# An antibody Fv against a recombinase domain-containing protein

The starting design is an antibody Fv modelled against a largely helical surface of a recombinase domain-containing protein from Eubacteriales. The target sequence may represent a single domain.

Target: MIRMIFDYYLSGASLGKVVDMLSEKRIPSPTGKERWTRAAIDKLLSNTKYIPIVGMEKYMSAQFEKDRRCNIDYDKTGSPRKATRYQSPVS

Starting design: VH: EVQLVQSGAEVKKPGESLKISCKGSGYTFTRSVIGWVRQMPGKGLEWMGMIFPSNGDTRYSPSFQGQVTISADKSITTAYLQWSSLKASDTAMYYCARISPTSGEFYTDPWGQGTLVTVSS VL: DIVMTQTPLSSPVTLGQPASISCRSSQSIVDSNGNNHLSWLQQRPGQPPRLLIYKASNRFSGVPDRFSGSGAGTDFTLKISRVEAEDVGVYYCMQDFTDAFTFGGGTKVEIK

Structure prediction before any mutation:
Amino acid sequence: MIRMIFDYYLSGASLGKVVDMLSEKRIPSPTGKERWTRAAIDKLLSNTKYIPIVGMEKYMSAQFEKDRRCNIDYDKTGSPRKATRYQSPVS
Amino acid sequence: EVQLVQSGAEVKKPGESLKISCKGSGYTFTRSVIGWVRQMPGKGLEWMGMIFPSNGDTRYSPSFQGQVTISADKSITTAYLQWSSLKASDTAMYYCARISPTSGEFYTDPWGQGTLVTVSS
Amino acid sequence: DIVMTQTPLSSPVTLGQPASISCRSSQSIVDSNGNNHLSWLQQRPGQPPRLLIYKASNRFSGVPDRFSGSGAGTDFTLKISRVEAEDVGVYYCMQDFTDAFTFGGGTKVEIK
């Protein structure tokens, strides 16, 4: 289950898509609810206790992918990109 | 070119503090991880721990947890290894190494040149 | 911690002859994509370690093609097809799957 969440995210899925996929497979949240929250998925992806399960490469890739998605609004020179450019999310 | 340059050799007495450095260049410091490795005289390599410079998170090998502090200053692209109170058994060569997170490639390169720490009474 | 066991401890080799070094991990170091998180390092006398092979079989940039890695799961091998004088040193396997990397004990390659 932990491996599946990382693999979905790294394949390009949004946090909402990861939630939808878990619900479709009927995988309950850690508290037993039928649907995960986006915040719970985000916290799981950042938790270093899962490194021994998913491996260091996948953990690091997930952290950098989160940073990439967070920084998509501007390039490294400070120019805005969101309003003026087509962007395809990559994971 | 990607480089890690470590601080110079140290000669210390037991009980003294020490902070050694590893300066990275030629890459985006916050998009890599820095690990520290100990090699005692005549012995093999031992992984001590690593730091994520982007947020300061550290991961220590169990035998080094609580024995050393790993830190980084991303404004000067430098990682640190420090002891609050050195022991004679801390006499060793210390290496830093970059962990590359490039898509499809994951490896430890480059390595720093090493910092020899000698602790003797 | 994942224990890495190397054999032999010492490998004296005639110049131009092959060398083979074995590494065994105490548990699988394979991720869900099938990548084997095993590296081979070379440490020449008086030098820092140098990456030779990553992900079990990928030769790092600038490494001569006489070095090759193979294996999967828990059993891995480094081969040097024709040992040269510059290959003298200690070779380490290393797993980089977990957050606590671990090394094999090292194999000393020397010319006899």

The structures here are predictions, and every statement about binding is drawn from them without any measurement. Residues are numbered sequentially along each chain, not by an antibody convention.

The heavy chain gathers nonpolar side chains around two target methionines. Its Met50, Phe52 and Phe106 meet target Met56, while its Val33, Phe52, Ile99, Pro101 and Phe106 surround target Met60. Heavy-chain Arg59 hydrogen-bonds to target Thr48.

Light-chain Phe97 lies against target Val54 and Gly55 and shares a backbone hydrogen bond with target Met56. Light-chain Lys55 forms a salt bridge with target Glu57, and the CDR-L1 loop faces the charged target residues Asp7, Glu57 and Lys58. Each mutation is made on the current lead, initially this design, and judged against it.

## Round 1: light-chain D99W

Light-chain Asp99, in CDR-L3, rests against target Ile51 and is replaced by tryptophan. The result is a large predicted loss, and Asp99 stays.

The variant cannot be placed reliably on the target, so its contacts are unknown. An indole might seem a good partner for isoleucine, but the loop may need a small or polar residue here.

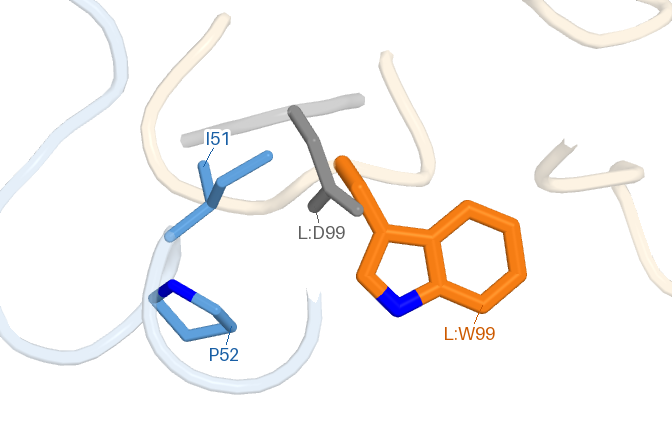
Light-chain D99W near target Ile51 and Pro52, with the old side chain in gray, the new one in orange and target residues in blue. Only one of the repeated predictions is pictured each time, with dashes for its possible hydrogen bonds; the text follows the consensus of the predictions, so the two can differ.

## Round 2: light-chain D31Y

Tyrosine replaces light-chain Asp31, a CDR-L1 residue whose negative charge lies near that of target Glu57. Predicted binding is about the same, and the mutation is set aside.

The tyrosine lies against target Gly55, Glu57 and Lys58 and hydrogen-bonds to the target backbone at Val54 and Lys58. The pose also shifts. Among other exchanges, heavy-chain Asp57 takes over the hydrogen bond to target Thr48, heavy-chain Pro101 leaves target Phe64, and light-chain Ser32 loses its bond to target Lys58. Gains and losses plausibly cancel.

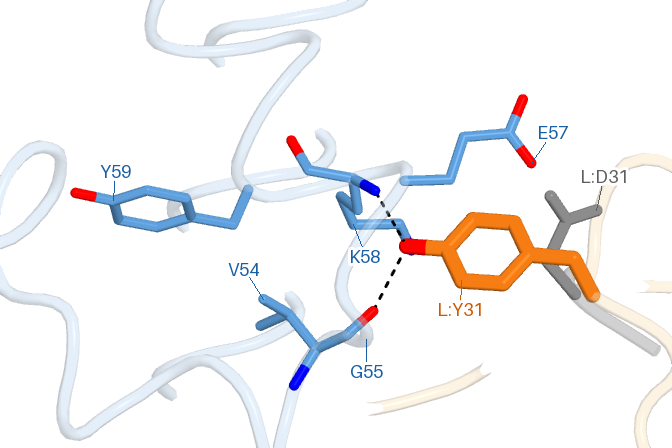
Light-chain D31Y with target Val54, Gly55, Glu57, Lys58 and Tyr59, the old binder superimposed on the new pose.

## Round 3: heavy-chain R31M

Heavy-chain Arg31, in CDR-H1, only grazes target Phe64 and becomes methionine. The variant is level with the current lead by the score and is not kept.

Methionine makes the same marginal contact, suggesting that neither side chain contributes much.

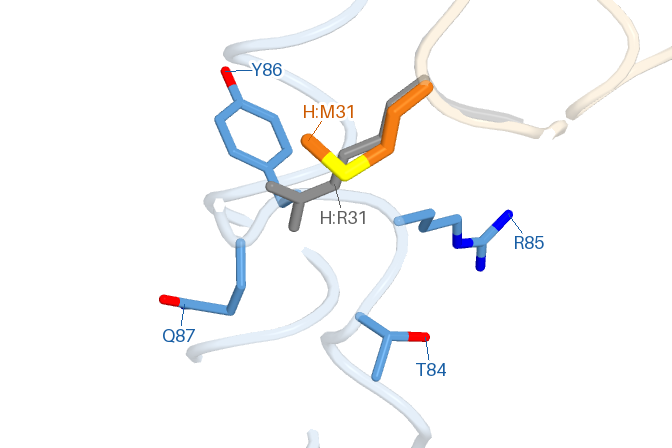
Heavy-chain R31M with target Thr84, Arg85, Tyr86 and Gln87, the old binder superimposed on the new pose.

## Round 4: light-chain D99I

Light-chain Asp99, the neighbour of target Ile51, now becomes isoleucine. Predicted binding is far weaker, and the aspartate is retained.

No dependable pose emerges. Since two very differently shaped hydrophobic residues both fare badly, the aspartate's polarity or its influence on loop shape may matter more than added nonpolar surface.

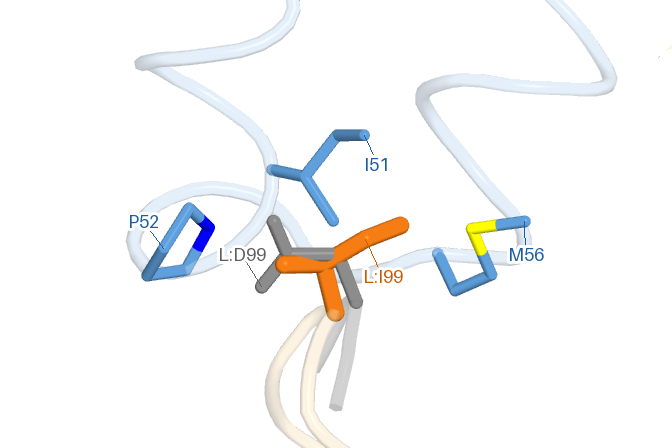
Light-chain D99I with target Ile51, Pro52 and Met56, the variant superimposed on the earlier pose.

## Round 5: light-chain N33D

Light-chain Asn33, in CDR-L1, hydrogen-bonds to target Lys58. Aspartate keeps nearly the same shape and adds a negative charge. The mutation is predicted to strengthen binding, and the variant becomes the current lead.

The new carboxylate forms a salt bridge with target Lys58. It also lies near the like charge of target Asp7, but attraction to the lysine apparently outweighs that repulsion.

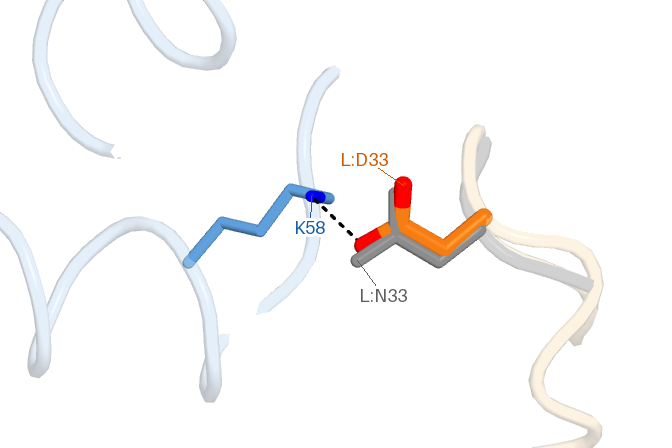
Light-chain N33D beside target Lys58.

## Round 6: heavy-chain R59Q

Heavy-chain Arg59, in CDR-H2, both leans on target Thr48 and hydrogen-bonds to it. Substituting the shorter, neutral glutamine leaves predicted binding essentially unchanged, so arginine stays.

Glutamine still touches the threonine but loses the hydrogen bond. Meanwhile heavy-chain Phe52 reaches target Gln63 and Phe64, and heavy-chain Ser54 hydrogen-bonds to target Asp67, which may compensate.

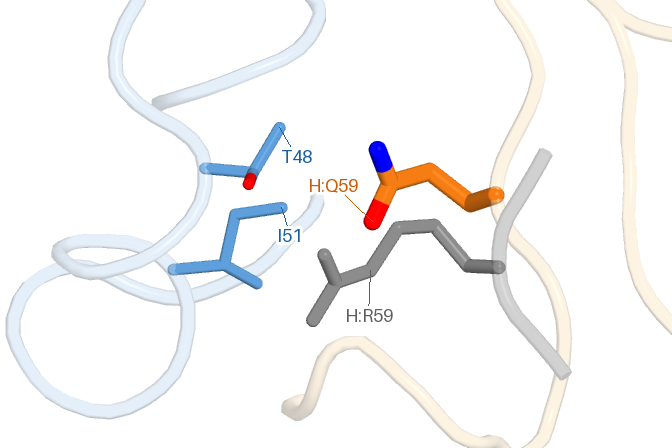
Heavy-chain R59Q with target Thr48 and Ile51.

## Round 7: heavy-chain F106V

Heavy-chain Phe106, in CDR-H3, spans target Met56, Glu57 and Met60 and is changed to valine. The variant is far inferior by the score and is dropped.

Its placement is too uncertain to read contacts from. Aromatic rings fit well against methionine, and a short, branched side chain probably cannot fill the same space.

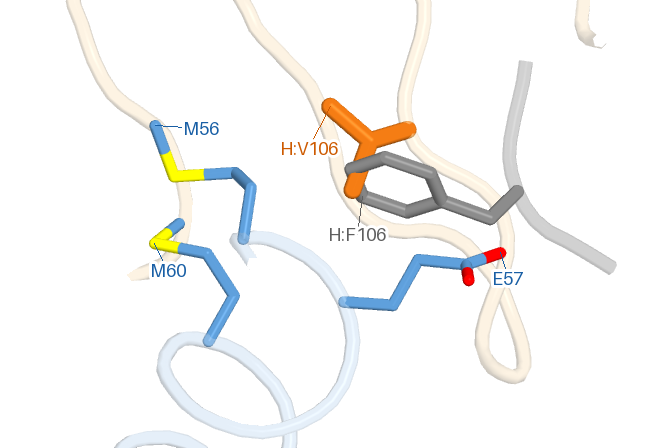
Heavy-chain F106V with target Met56, Glu57 and Met60.

## Round 8: heavy-chain G104L

Leucine replaces heavy-chain Gly104, a CDR-H3 residue that just brushes target Glu57. This is predicted to weaken binding greatly, and the current lead stands.

There is no trustworthy pose to explain the result. Leucine's long, wholly nonpolar side chain may crowd the loop or sit poorly beside the glutamate.

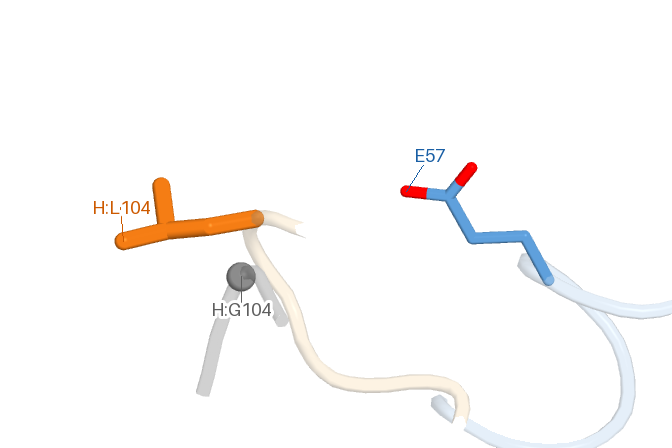
Heavy-chain G104L near target Glu57.

## Round 9: heavy-chain N55R

Heavy-chain Asn55, in CDR-H2, has no consistent partner on the target and becomes arginine. There is no clear predicted gain or loss, and asparagine remains.

The arginine brings its positive charge near target Lys66. Any repulsion seems mild, perhaps because both side chains are flexible.

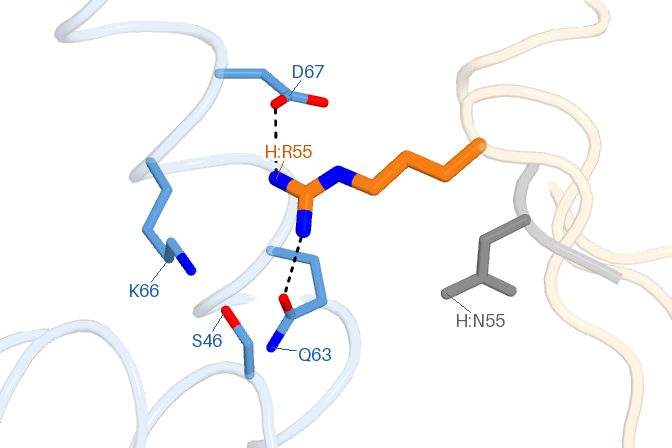
Heavy-chain N55R with target Ser46, Gln63, Lys66 and Asp67.

## Round 10: heavy-chain F106Y

Tyrosine adds a hydroxyl to the ring of heavy-chain Phe106, which contacts target Met56, Glu57 and Met60. The predicted loss is large, and phenylalanine is kept.

The variant has no well-defined pose. The hydroxyl may lack room or a hydrogen-bond partner among the methionines. Together with the valine result, this suggests a site selective for both size and nonpolar character.

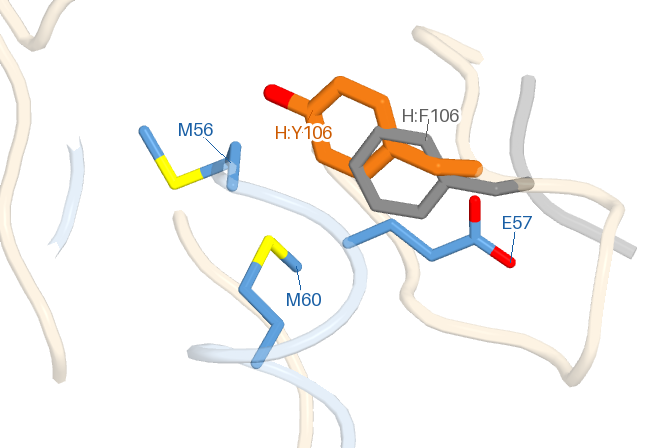
Heavy-chain F106Y with target Met56, Glu57 and Met60.

## Round 11: light-chain F101Y

Light-chain Phe101, in CDR-L3, sits against target Met56 in the starting design but only skims it in the current lead. With tyrosine here, predicted binding is much weaker, and the mutation is discarded.

No reliable pose is available, and so faint a contact does not explain so large an effect. This part of CDR-L3 commonly lies against the heavy chain, so the hydroxyl might disturb the Fv's own packing.

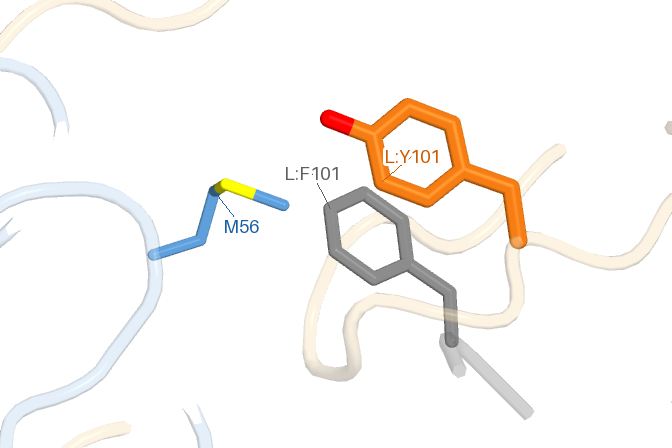
Light-chain F101Y near target Met56.

## Round 12: heavy-chain P101V

Heavy-chain Pro101, in CDR-H3, contacts target Met60 and Phe64 and is exchanged for valine. The variant is superior by the score and becomes the current lead, carrying light-chain N33D with it.

Valine preserves both contacts and also reaches target Glu57. Its branched, nonpolar side chain probably covers this helix face more fully, and removing the proline ring may also let the loop adjust.

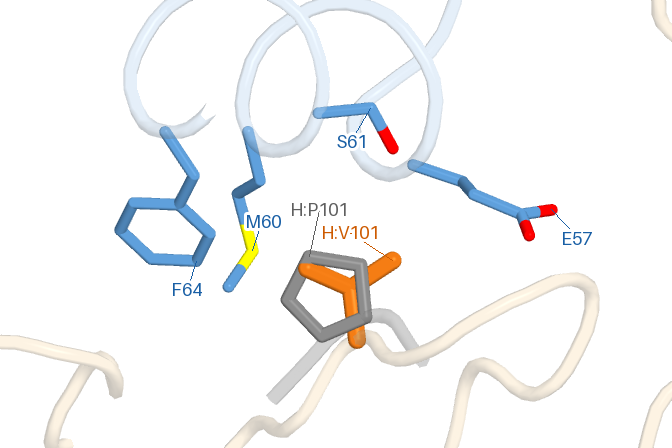
Heavy-chain P101V with target Glu57, Met60, Ser61 and Phe64.

## Round 13: heavy-chain S32A

Heavy-chain Ser32, in CDR-H1, makes glancing contact with target Phe64, and alanine removes its hydroxyl. Predicted binding holds steady, and the mutation is not carried forward.

Alanine has no persistent target contact, so the serine's touch seems to count for little.

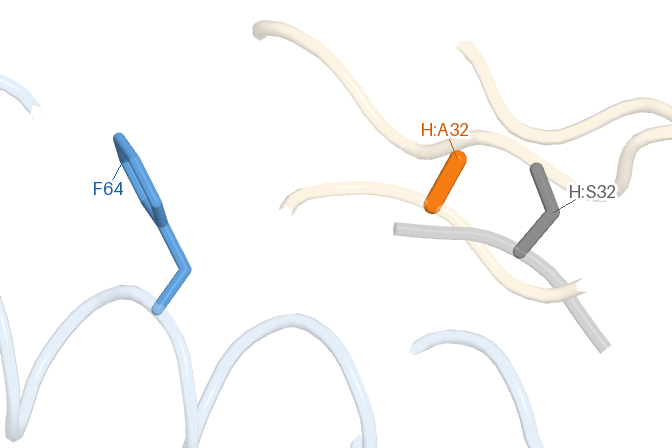
Heavy-chain S32A near target Phe64.

## Round 14: heavy-chain G104T

Heavy-chain Gly104, still at the fringe of target Glu57, becomes threonine. The variant is comparable to the current lead by the score, so glycine stays.

Threonine finds no lasting partner on the target. Glycine is evidently not essential, and threonine may fit because it is smaller and more polar than leucine. The comparison is imperfect, however, because only the threonine variant includes heavy-chain P101V.

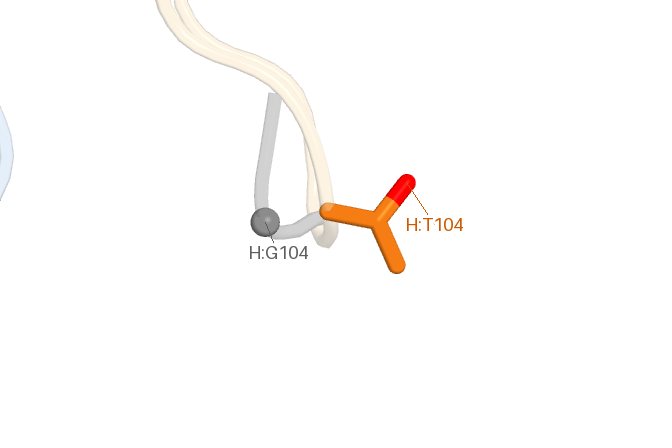
Heavy-chain G104T, the old binder superimposed on the new pose, with no target residue near enough to draw.

## Round 15: heavy-chain V33A

Heavy-chain Val33, in CDR-H1, touches both target Met56 and Met60 in the current lead and is trimmed to alanine. Predicted binding is much the same, and valine is retained.

Alanine keeps only a faint contact with target Met60. Heavy-chain Phe52 gains contact with that methionine, possibly making up the difference.

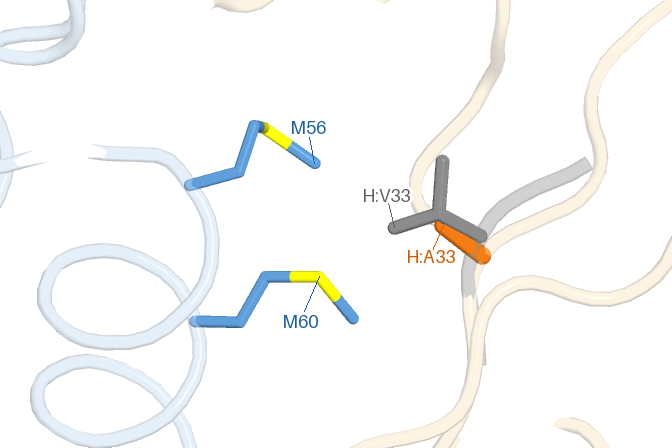
Heavy-chain V33A with target Met56 and Met60.

## The final design

The best design overall carries light-chain N33D and heavy-chain P101V. It is far superior to the starting design by the score, although its interface is predicted with only moderate confidence.

Final design: VH: EVQLVQSGAEVKKPGESLKISCKGSGYTFTRSVIGWVRQMPGKGLEWMGMIFPSNGDTRYSPSFQGQVTISADKSITTAYLQWSSLKASDTAMYYCARISVTSGEFYTDPWGQGTLVTVSS VL: DIVMTQTPLSSPVTLGQPASISCRSSQSIVDSDGNNHLSWLQQRPGQPPRLLIYKASNRFSGVPDRFSGSGAGTDFTLKISRVEAEDVGVYYCMQDFTDAFTFGGGTKVEIK

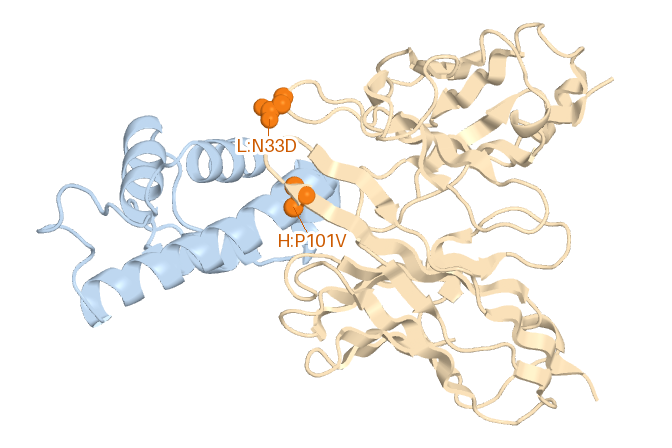
The final complex, with the target in pale blue, the binder in pale orange and the side chains from light-chain N33D and heavy-chain P101V as orange spheres.

## What this target wants from a binder

The predictions favor a close nonpolar fit around target Met56 and Met60, extending to Phe64. That means phenylalanine at heavy-chain position 106 and valine in preference to proline at heavy-chain 101. Heavy-chain Met50, Phe52, Ile99 and a small nonpolar residue at 33 complete the patch, while light-chain Phe97 holds the adjoining target backbone.

Beside this patch they favor complementary charges, with light-chain Asp33 paired to target Lys58. Light-chain Lys55 likewise pairs with target Glu57, though no mutation tests its contribution.

The predictions disfavor valine or tyrosine at heavy-chain 106, leucine at heavy-chain 104, tyrosine at light-chain 101, and bulky hydrophobic replacements for light-chain Asp99. The mutations tried at heavy-chain 31, 32, 55 and 59 and light-chain 31 make little predicted difference. Both predicted gains come from residues that already touch the target, with replacements of similar size that adjust charge or shape.